# A helical minibinder on a Rieske domain protein

The starting design is a 63-residue minibinder whose three helices all touch its target, a Rieske domain-containing protein from Pseudomonadota.

Target: MSDWTPIGNRDQVAPEWPLAATVGTLAIGVYEVDGALHAIEDICPHAQARLSEGFIEGCEVECPLHNAVFDVTSGKHLRGEPCRDVKTFAVRVVDGRVEVQAPG

Starting binder: QTQQEQRQHQVRKRRKMFFKLFGITGLSDENTIILYEVYAEAKRSFSKEQVKEILQEAARLLQ

The two are predicted to dock like this:
């Protein structure tokens, strides 16, 4: 079974304020949408940019370097600059801490 | 023109973000660009509350 890695406290994530972390070599961003947390890759597939530093509206994040838009709940590329979808990761809150499950 | 349209789109989005997250208004396009650079750097090092204070002071000084 894959291990859960604590990456921060629950109060570090809010609507339109993601929590960014590195787990091993993976950059991951954690987003709050409608009270639920979602974790996706933080490196935009198109360029060396962090999605968590981009523009967030509802469940959508736009890359700060391009207009590529992703759904943070599913990792799907929605519109703008063509690129692959981003990976998603399991995320949970245990005793006020945010934990992600990334491959190992 | 496409690059110019993308730049204008990003500036509008950044201004909307600053209003929504920090209550900052009245930014010119040029000041929005400057303030975004401050935001991106501050976010890497500081809490949301500290970033808000930094940005509100920077916006005041720019205007």

The binder gathers around two aromatic side chains on the target. Its L21, F22, Y39, K43, K48 and V51 surround W17, in a loop, while its Q10, K13, R14 and Y36 lie against F55, on a strand. Binder H9, K16, K20 and R44 pair with the target's glutamates E62, E57, E16 and E53, respectively.

Every structure here is a model, and every binding outcome is computed rather than measured. Each step mutates the baseline, the best design so far.

## The aromatic patches at F55 and W17

We begin with R to Q at position 14, where the helix 1 arginine rests on target F55. With this mutation, the binder may well bind less avidly, by prediction. The variant has no reliable placement on the target, so its contacts cannot tell us why.

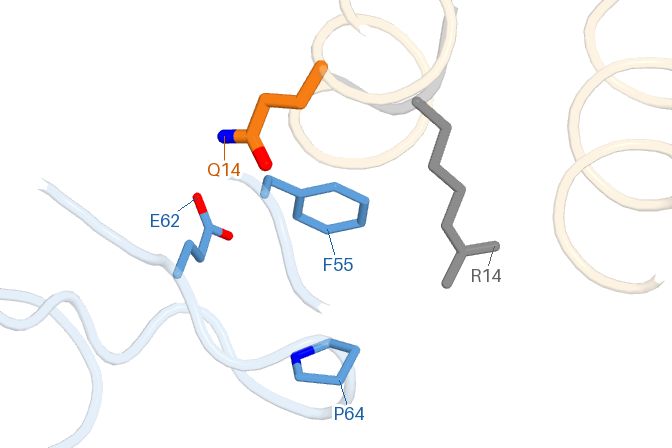
R to Q at position 14, overlaid on the earlier pose near target F55, E62 and P64, with the old side chain gray, the new one orange and target residues blue. These views use one predicted model apiece and draw its polar contacts as dashes; a bond that most other predictions lack is treated as absent in the text.

Next is K to N at position 48, a helix 3 lysine lying against target W17. In silico, this should lower affinity. No convincing pose emerges. Lysine's long carbon stem can cover an aromatic ring, and asparagine may be too short and polar to do so.

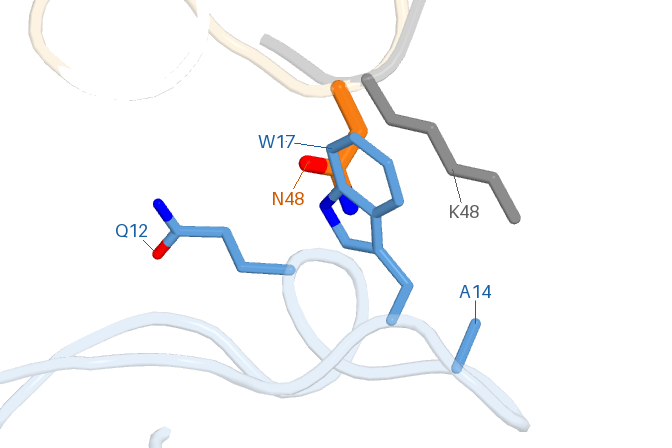
K to N at position 48, overlaid on the earlier pose beside target Q12, A14 and W17.

The same contact is tested by K to E at position 48. Due to this mutation, the predicted interaction is undermined, and the docking is again uncertain. Both replacements shorten the side chain and remove its positive charge, either of which could matter beside a tryptophan.

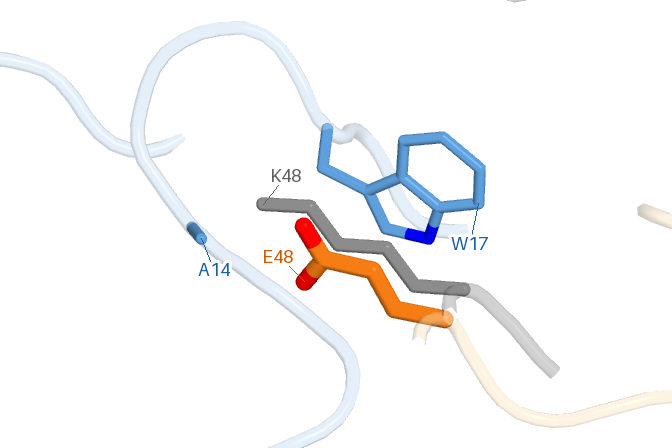
K to E at position 48, with target A14 and W17.

Helix 1 also meets target W17 through F22. Assuming the binder acquires F to I at position 22, the modeled complex will be less stable. The binder finds no dependable orientation. Isoleucine is still hydrophobic, so the flat ring's shape may be what counts.

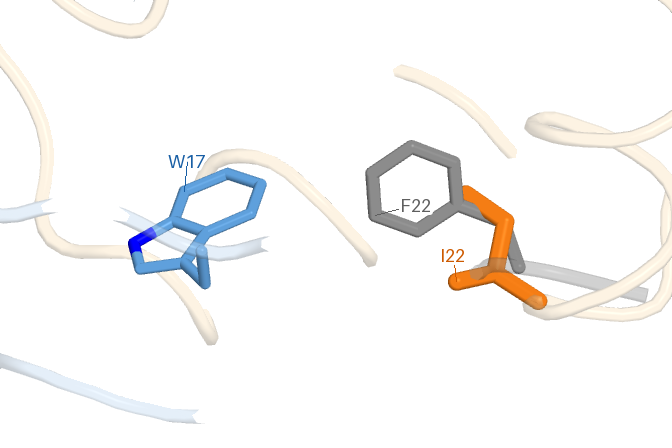
F to I at position 22, overlaid on the earlier pose next to target W17.

On helix 2, Y36 leans on target F55 and hydrogen-bonds to the backbone of target E53. In the variant with Y to Q at position 36, predicted recognition is essentially intact. Glutamine makes no lasting contact, but binder Q10 now touches target P64, K13 touches target E62, and R14 takes up a bond to the E53 backbone. These gains may offset the loss. The baseline keeps its tyrosine.

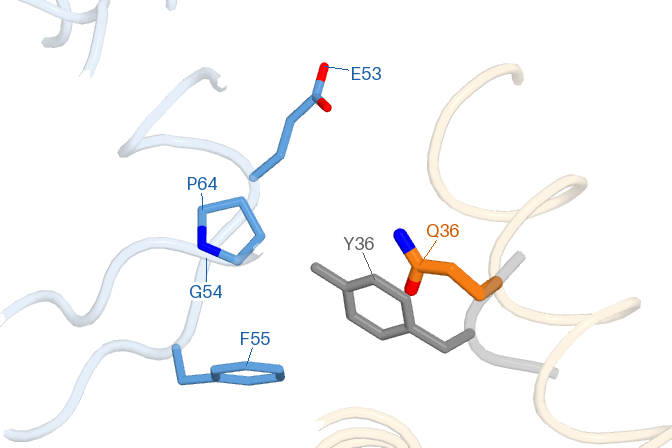
Y to Q at position 36, with target E53, G54, F55 and P64.

## The loops around E16, W17 and P18

This step pairs A to K at position 40 with K to E at position 43. The alanine only grazes target E53, while the lysine lies on target W17 and hydrogen-bonds to the backbone of target S52. With both mutations, the binder is expected to bind less avidly, and its position is unresolved. Glutamate cannot donate lysine's hydrogen bond, but a bulkier residue 40 could also be responsible.

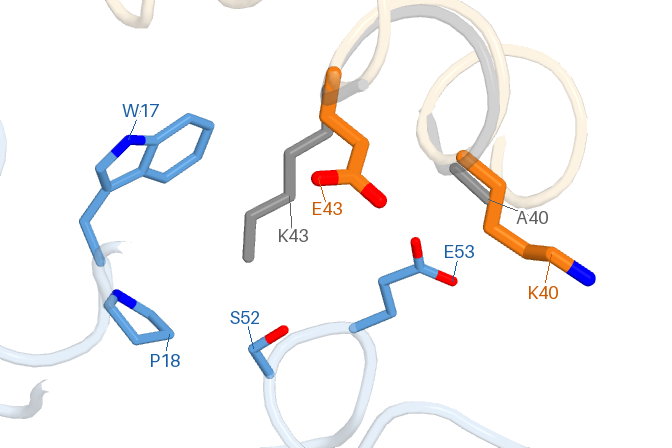
K to E at position 43 and A to K at position 40, overlaid on the earlier pose with target W17, P18, S52 and E53.

Binder K20 presses against target E16 and forms a salt bridge with it. In silico, K to A at position 20 should lower affinity. The model settles on no clear arrangement, plausibly because alanine has neither the reach nor the charge to hold the glutamate.

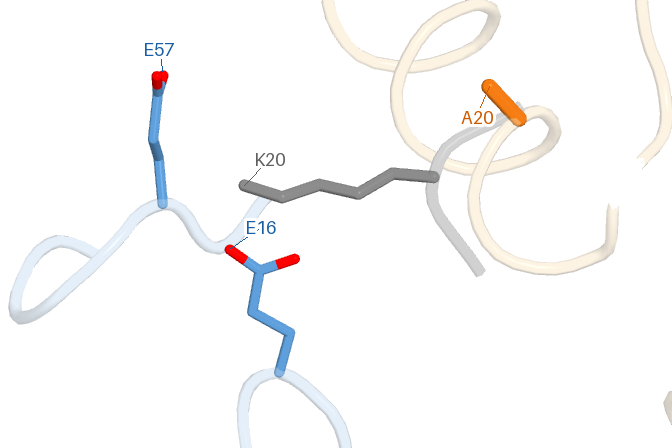
K to A at position 20, overlaid on the earlier pose near target E16 and E57.

Its neighbor L21 sits against target W17. Due to L to K at position 21, the computed interaction is undermined. No trustworthy pose results. A charge here may be costly to bury, even though lysines serve elsewhere around the same ring.

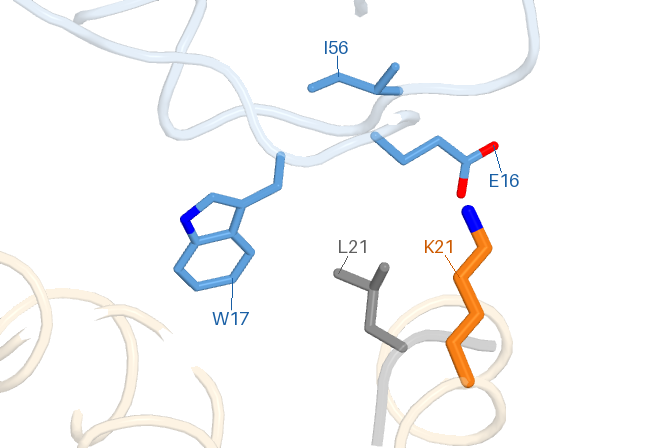
L to K at position 21, overlaid on the earlier pose with target E16, W17 and I56.

Now K to R at position 16 accompanies K to L at position 43. K16 forms a salt bridge with target E57, and K43 touches target W17 and the S52 backbone. Assuming the binder acquires both, the predicted complex will be less stable. Its geometry is uncertain. Arginine keeps the charge while leucine gives up a hydrogen bond donor, which casts suspicion on position 43 without isolating it.

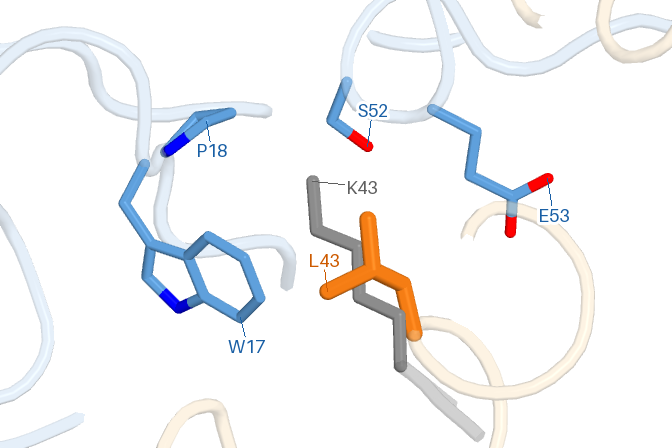
K to L at position 43, overlaid on the earlier pose with target W17, P18, S52 and E53.

## Helix 1 along the F55 strand

Binder Q10 lies against target F55. In the variant with Q to V at position 10, modeled recognition is about the same. Valine touches F55 too, suggesting that this contact does not need glutamine's amide. The baseline is unchanged.

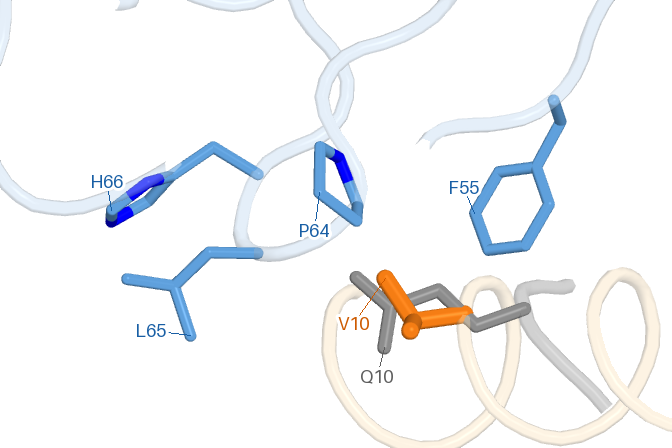
Q to V at position 10, with target F55, P64, L65 and H66.

Further along, M to D at position 17 joins K to R at position 20. The methionine brushes target G54 and F55, and the lysine pairs with target E16. With these mutations, the binder is predicted to bind less avidly. It cannot be placed with confidence. Aspartate beside a nonpolar ring seems unfavorable, though arginine might also fit E16 poorly.

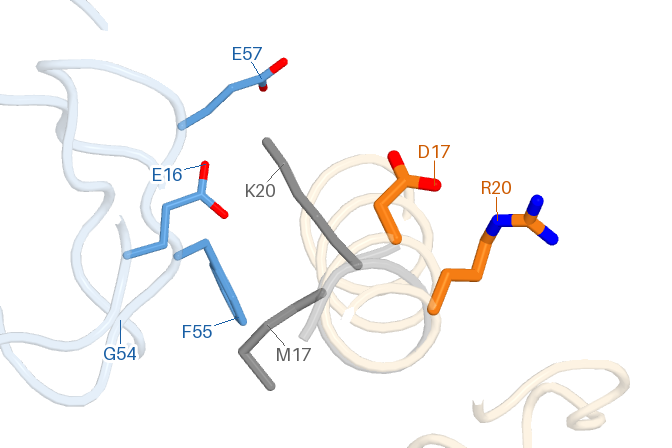
K to R at position 20 and M to D at position 17, overlaid on the earlier pose with target E16, G54, F55 and E57.

We return to the arginine resting on target F55, with R to S at position 14. In silico, this should raise affinity greatly. Serine hardly reaches F55, while binder H9 now lies against target E62. Because glutamine fared worse here, simply removing the charge cannot explain the gain. A very small side chain may let helix 1 settle more closely. This variant becomes the baseline.

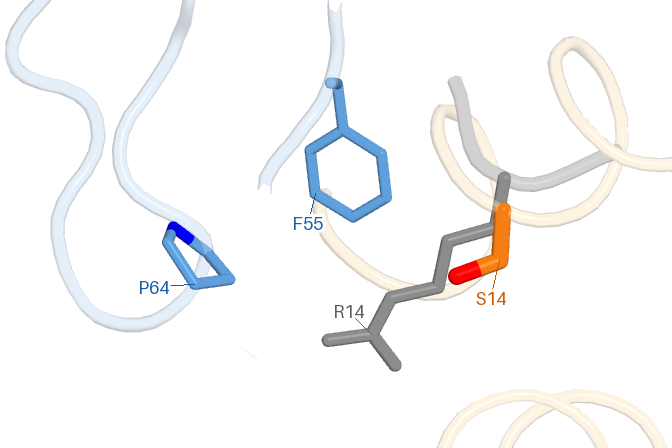
R to S at position 14, with target F55 and P64.

## Helices 2 and 3 and the patch from E53 to P64

Binder Y36 still touches target F55 and bonds to the target's E53 backbone. Due to Y to K at position 36, the predicted interaction is severely undermined. Lysine keeps the F55 contact but bonds to the backbone of target P64 instead. Binder Q10 gains bonds to the P64 and L65 backbones, and binder M17 loses its contact with F55. More hydrogen bonds evidently need not help. Glutamine was tolerated when R14 could take over the E53 bond, so the trouble may be the lack of that backup, or the new charge.

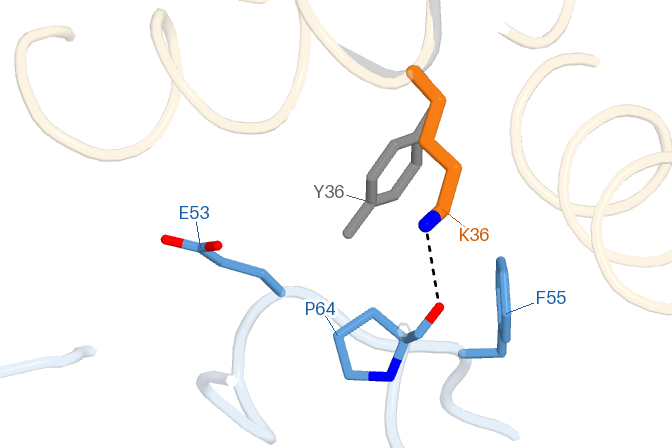
Y to K at position 36, with target E53, F55 and P64.

Binder R44 forms a salt bridge with target E53. Assuming the binder acquires R to M at position 44, the modeled complex will be much less stable. Methionine holds no persistent contact, and binder H9 no longer lies against target E62. The charge pair may help orient the whole binder.

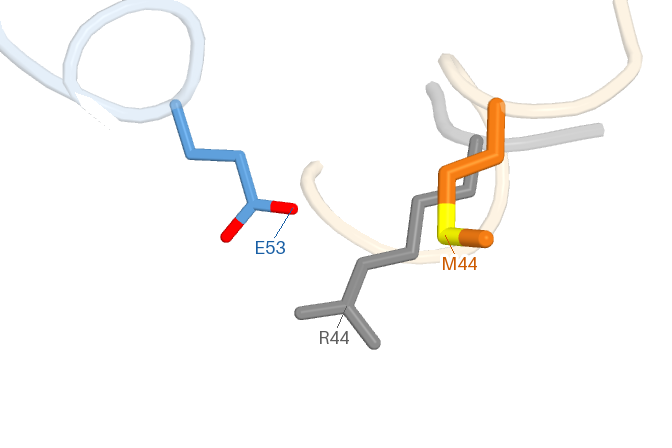
R to M at position 44, with target E53.

Next, Q to R at position 10 comes with K to R at position 43. In this baseline, Q10 only skims target F55 and P64, while K43 touches target W17 and E53 and bonds to the S52 backbone. In the double variant, predicted recognition is better. R10 reaches target P64 and L65, and R43 keeps the lysine's contacts while adding a bond to the backbone of target P18. Binder Y36 also meets target P64, and Y39 meets target E53. Arginine's reach and extra donors could help at either site, so neither gets sole credit. Both join the baseline.

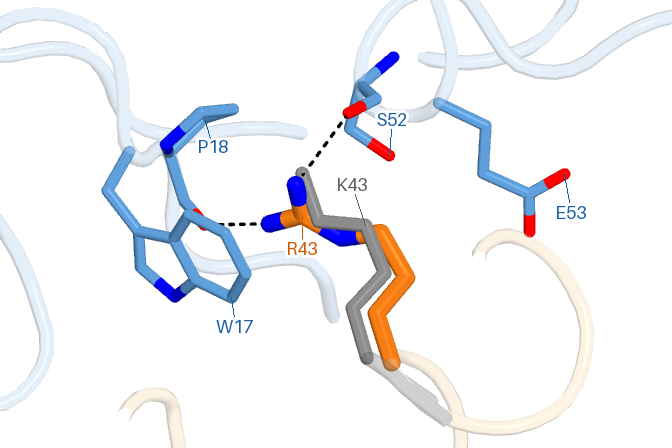
K to R at position 43, with target W17, P18, S52 and E53.

R to N at position 10 is then combined with V to A at position 51. The arginine lies on target P64 and L65, and the valine on target W17. With this pair, the binder is expected to bind far less avidly. N10 touches target F55 instead, and A51 still meets W17. Binder L21 loses W17 and Y36 loses P64, although R43 gains contact with target P18 and R44 moves away from the like charge of target R50. Shorter side chains may loosen both patches, but their effects cannot be separated.

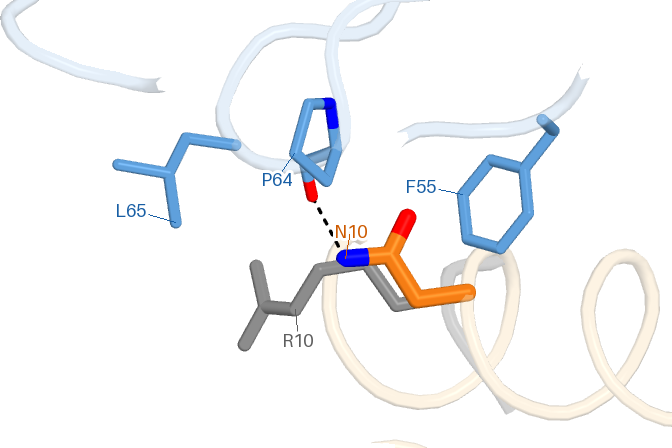
R to N at position 10, with target F55, P64 and L65.

In helix 3, binder L55 has no regular contact with the target. In silico, L to M at position 55 should raise affinity. Methionine makes no regular contact either. Binder R44 now lies against target E53, while Y39 and R43 lose that contact and R43 loses its bond to target S52. These shifts do not readily explain the gain, which may come from packing within the binder. The mutation is kept.

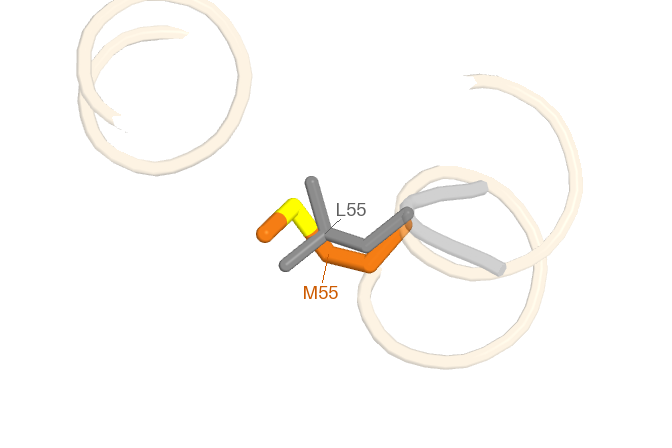
L to M at position 55, with no target residue close enough to draw.

## What this target wants from a binder

The best design carries R10, S14, R43 and M55. It is predicted to bind far better than the start, with a confidently modeled interface.

Final binder: QTQQEQRQHRVRKSRKMFFKLFGITGLSDENTIILYEVYAEARRSFSKEQVKEIMQEAARLLQ

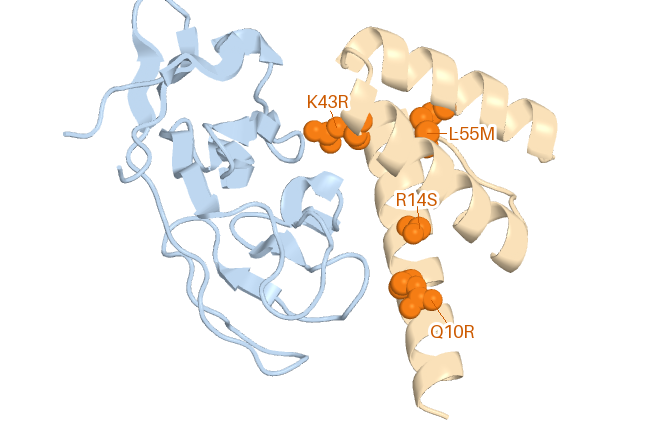
The final complex, with the target pale blue, the binder pale orange and side chains that differ from the start as orange spheres.

The predictions favor enclosing target W17 with hydrophobic binder residues L21, F22 and V51 and the long, positive R43 and K48. R43 also bonds to the target's P18 backbone, though it was only tested alongside R10, which is not among the final model's main contacts. Around target F55, they favor K13, M17 and Y36, with a small serine at position 14.

They also favor complementing the target's glutamates: binder K20 with E16, R44 with E53, K16 with E57, and H9 and K13 with E62. Single mutations support positive side chains at 20 and 44 most directly.

The choices to avoid, by prediction, are removing those two charges, placing lysine at 21 or 36, glutamine at 14 or isoleucine at 22, and trading K48 for a shorter polar or acidic residue.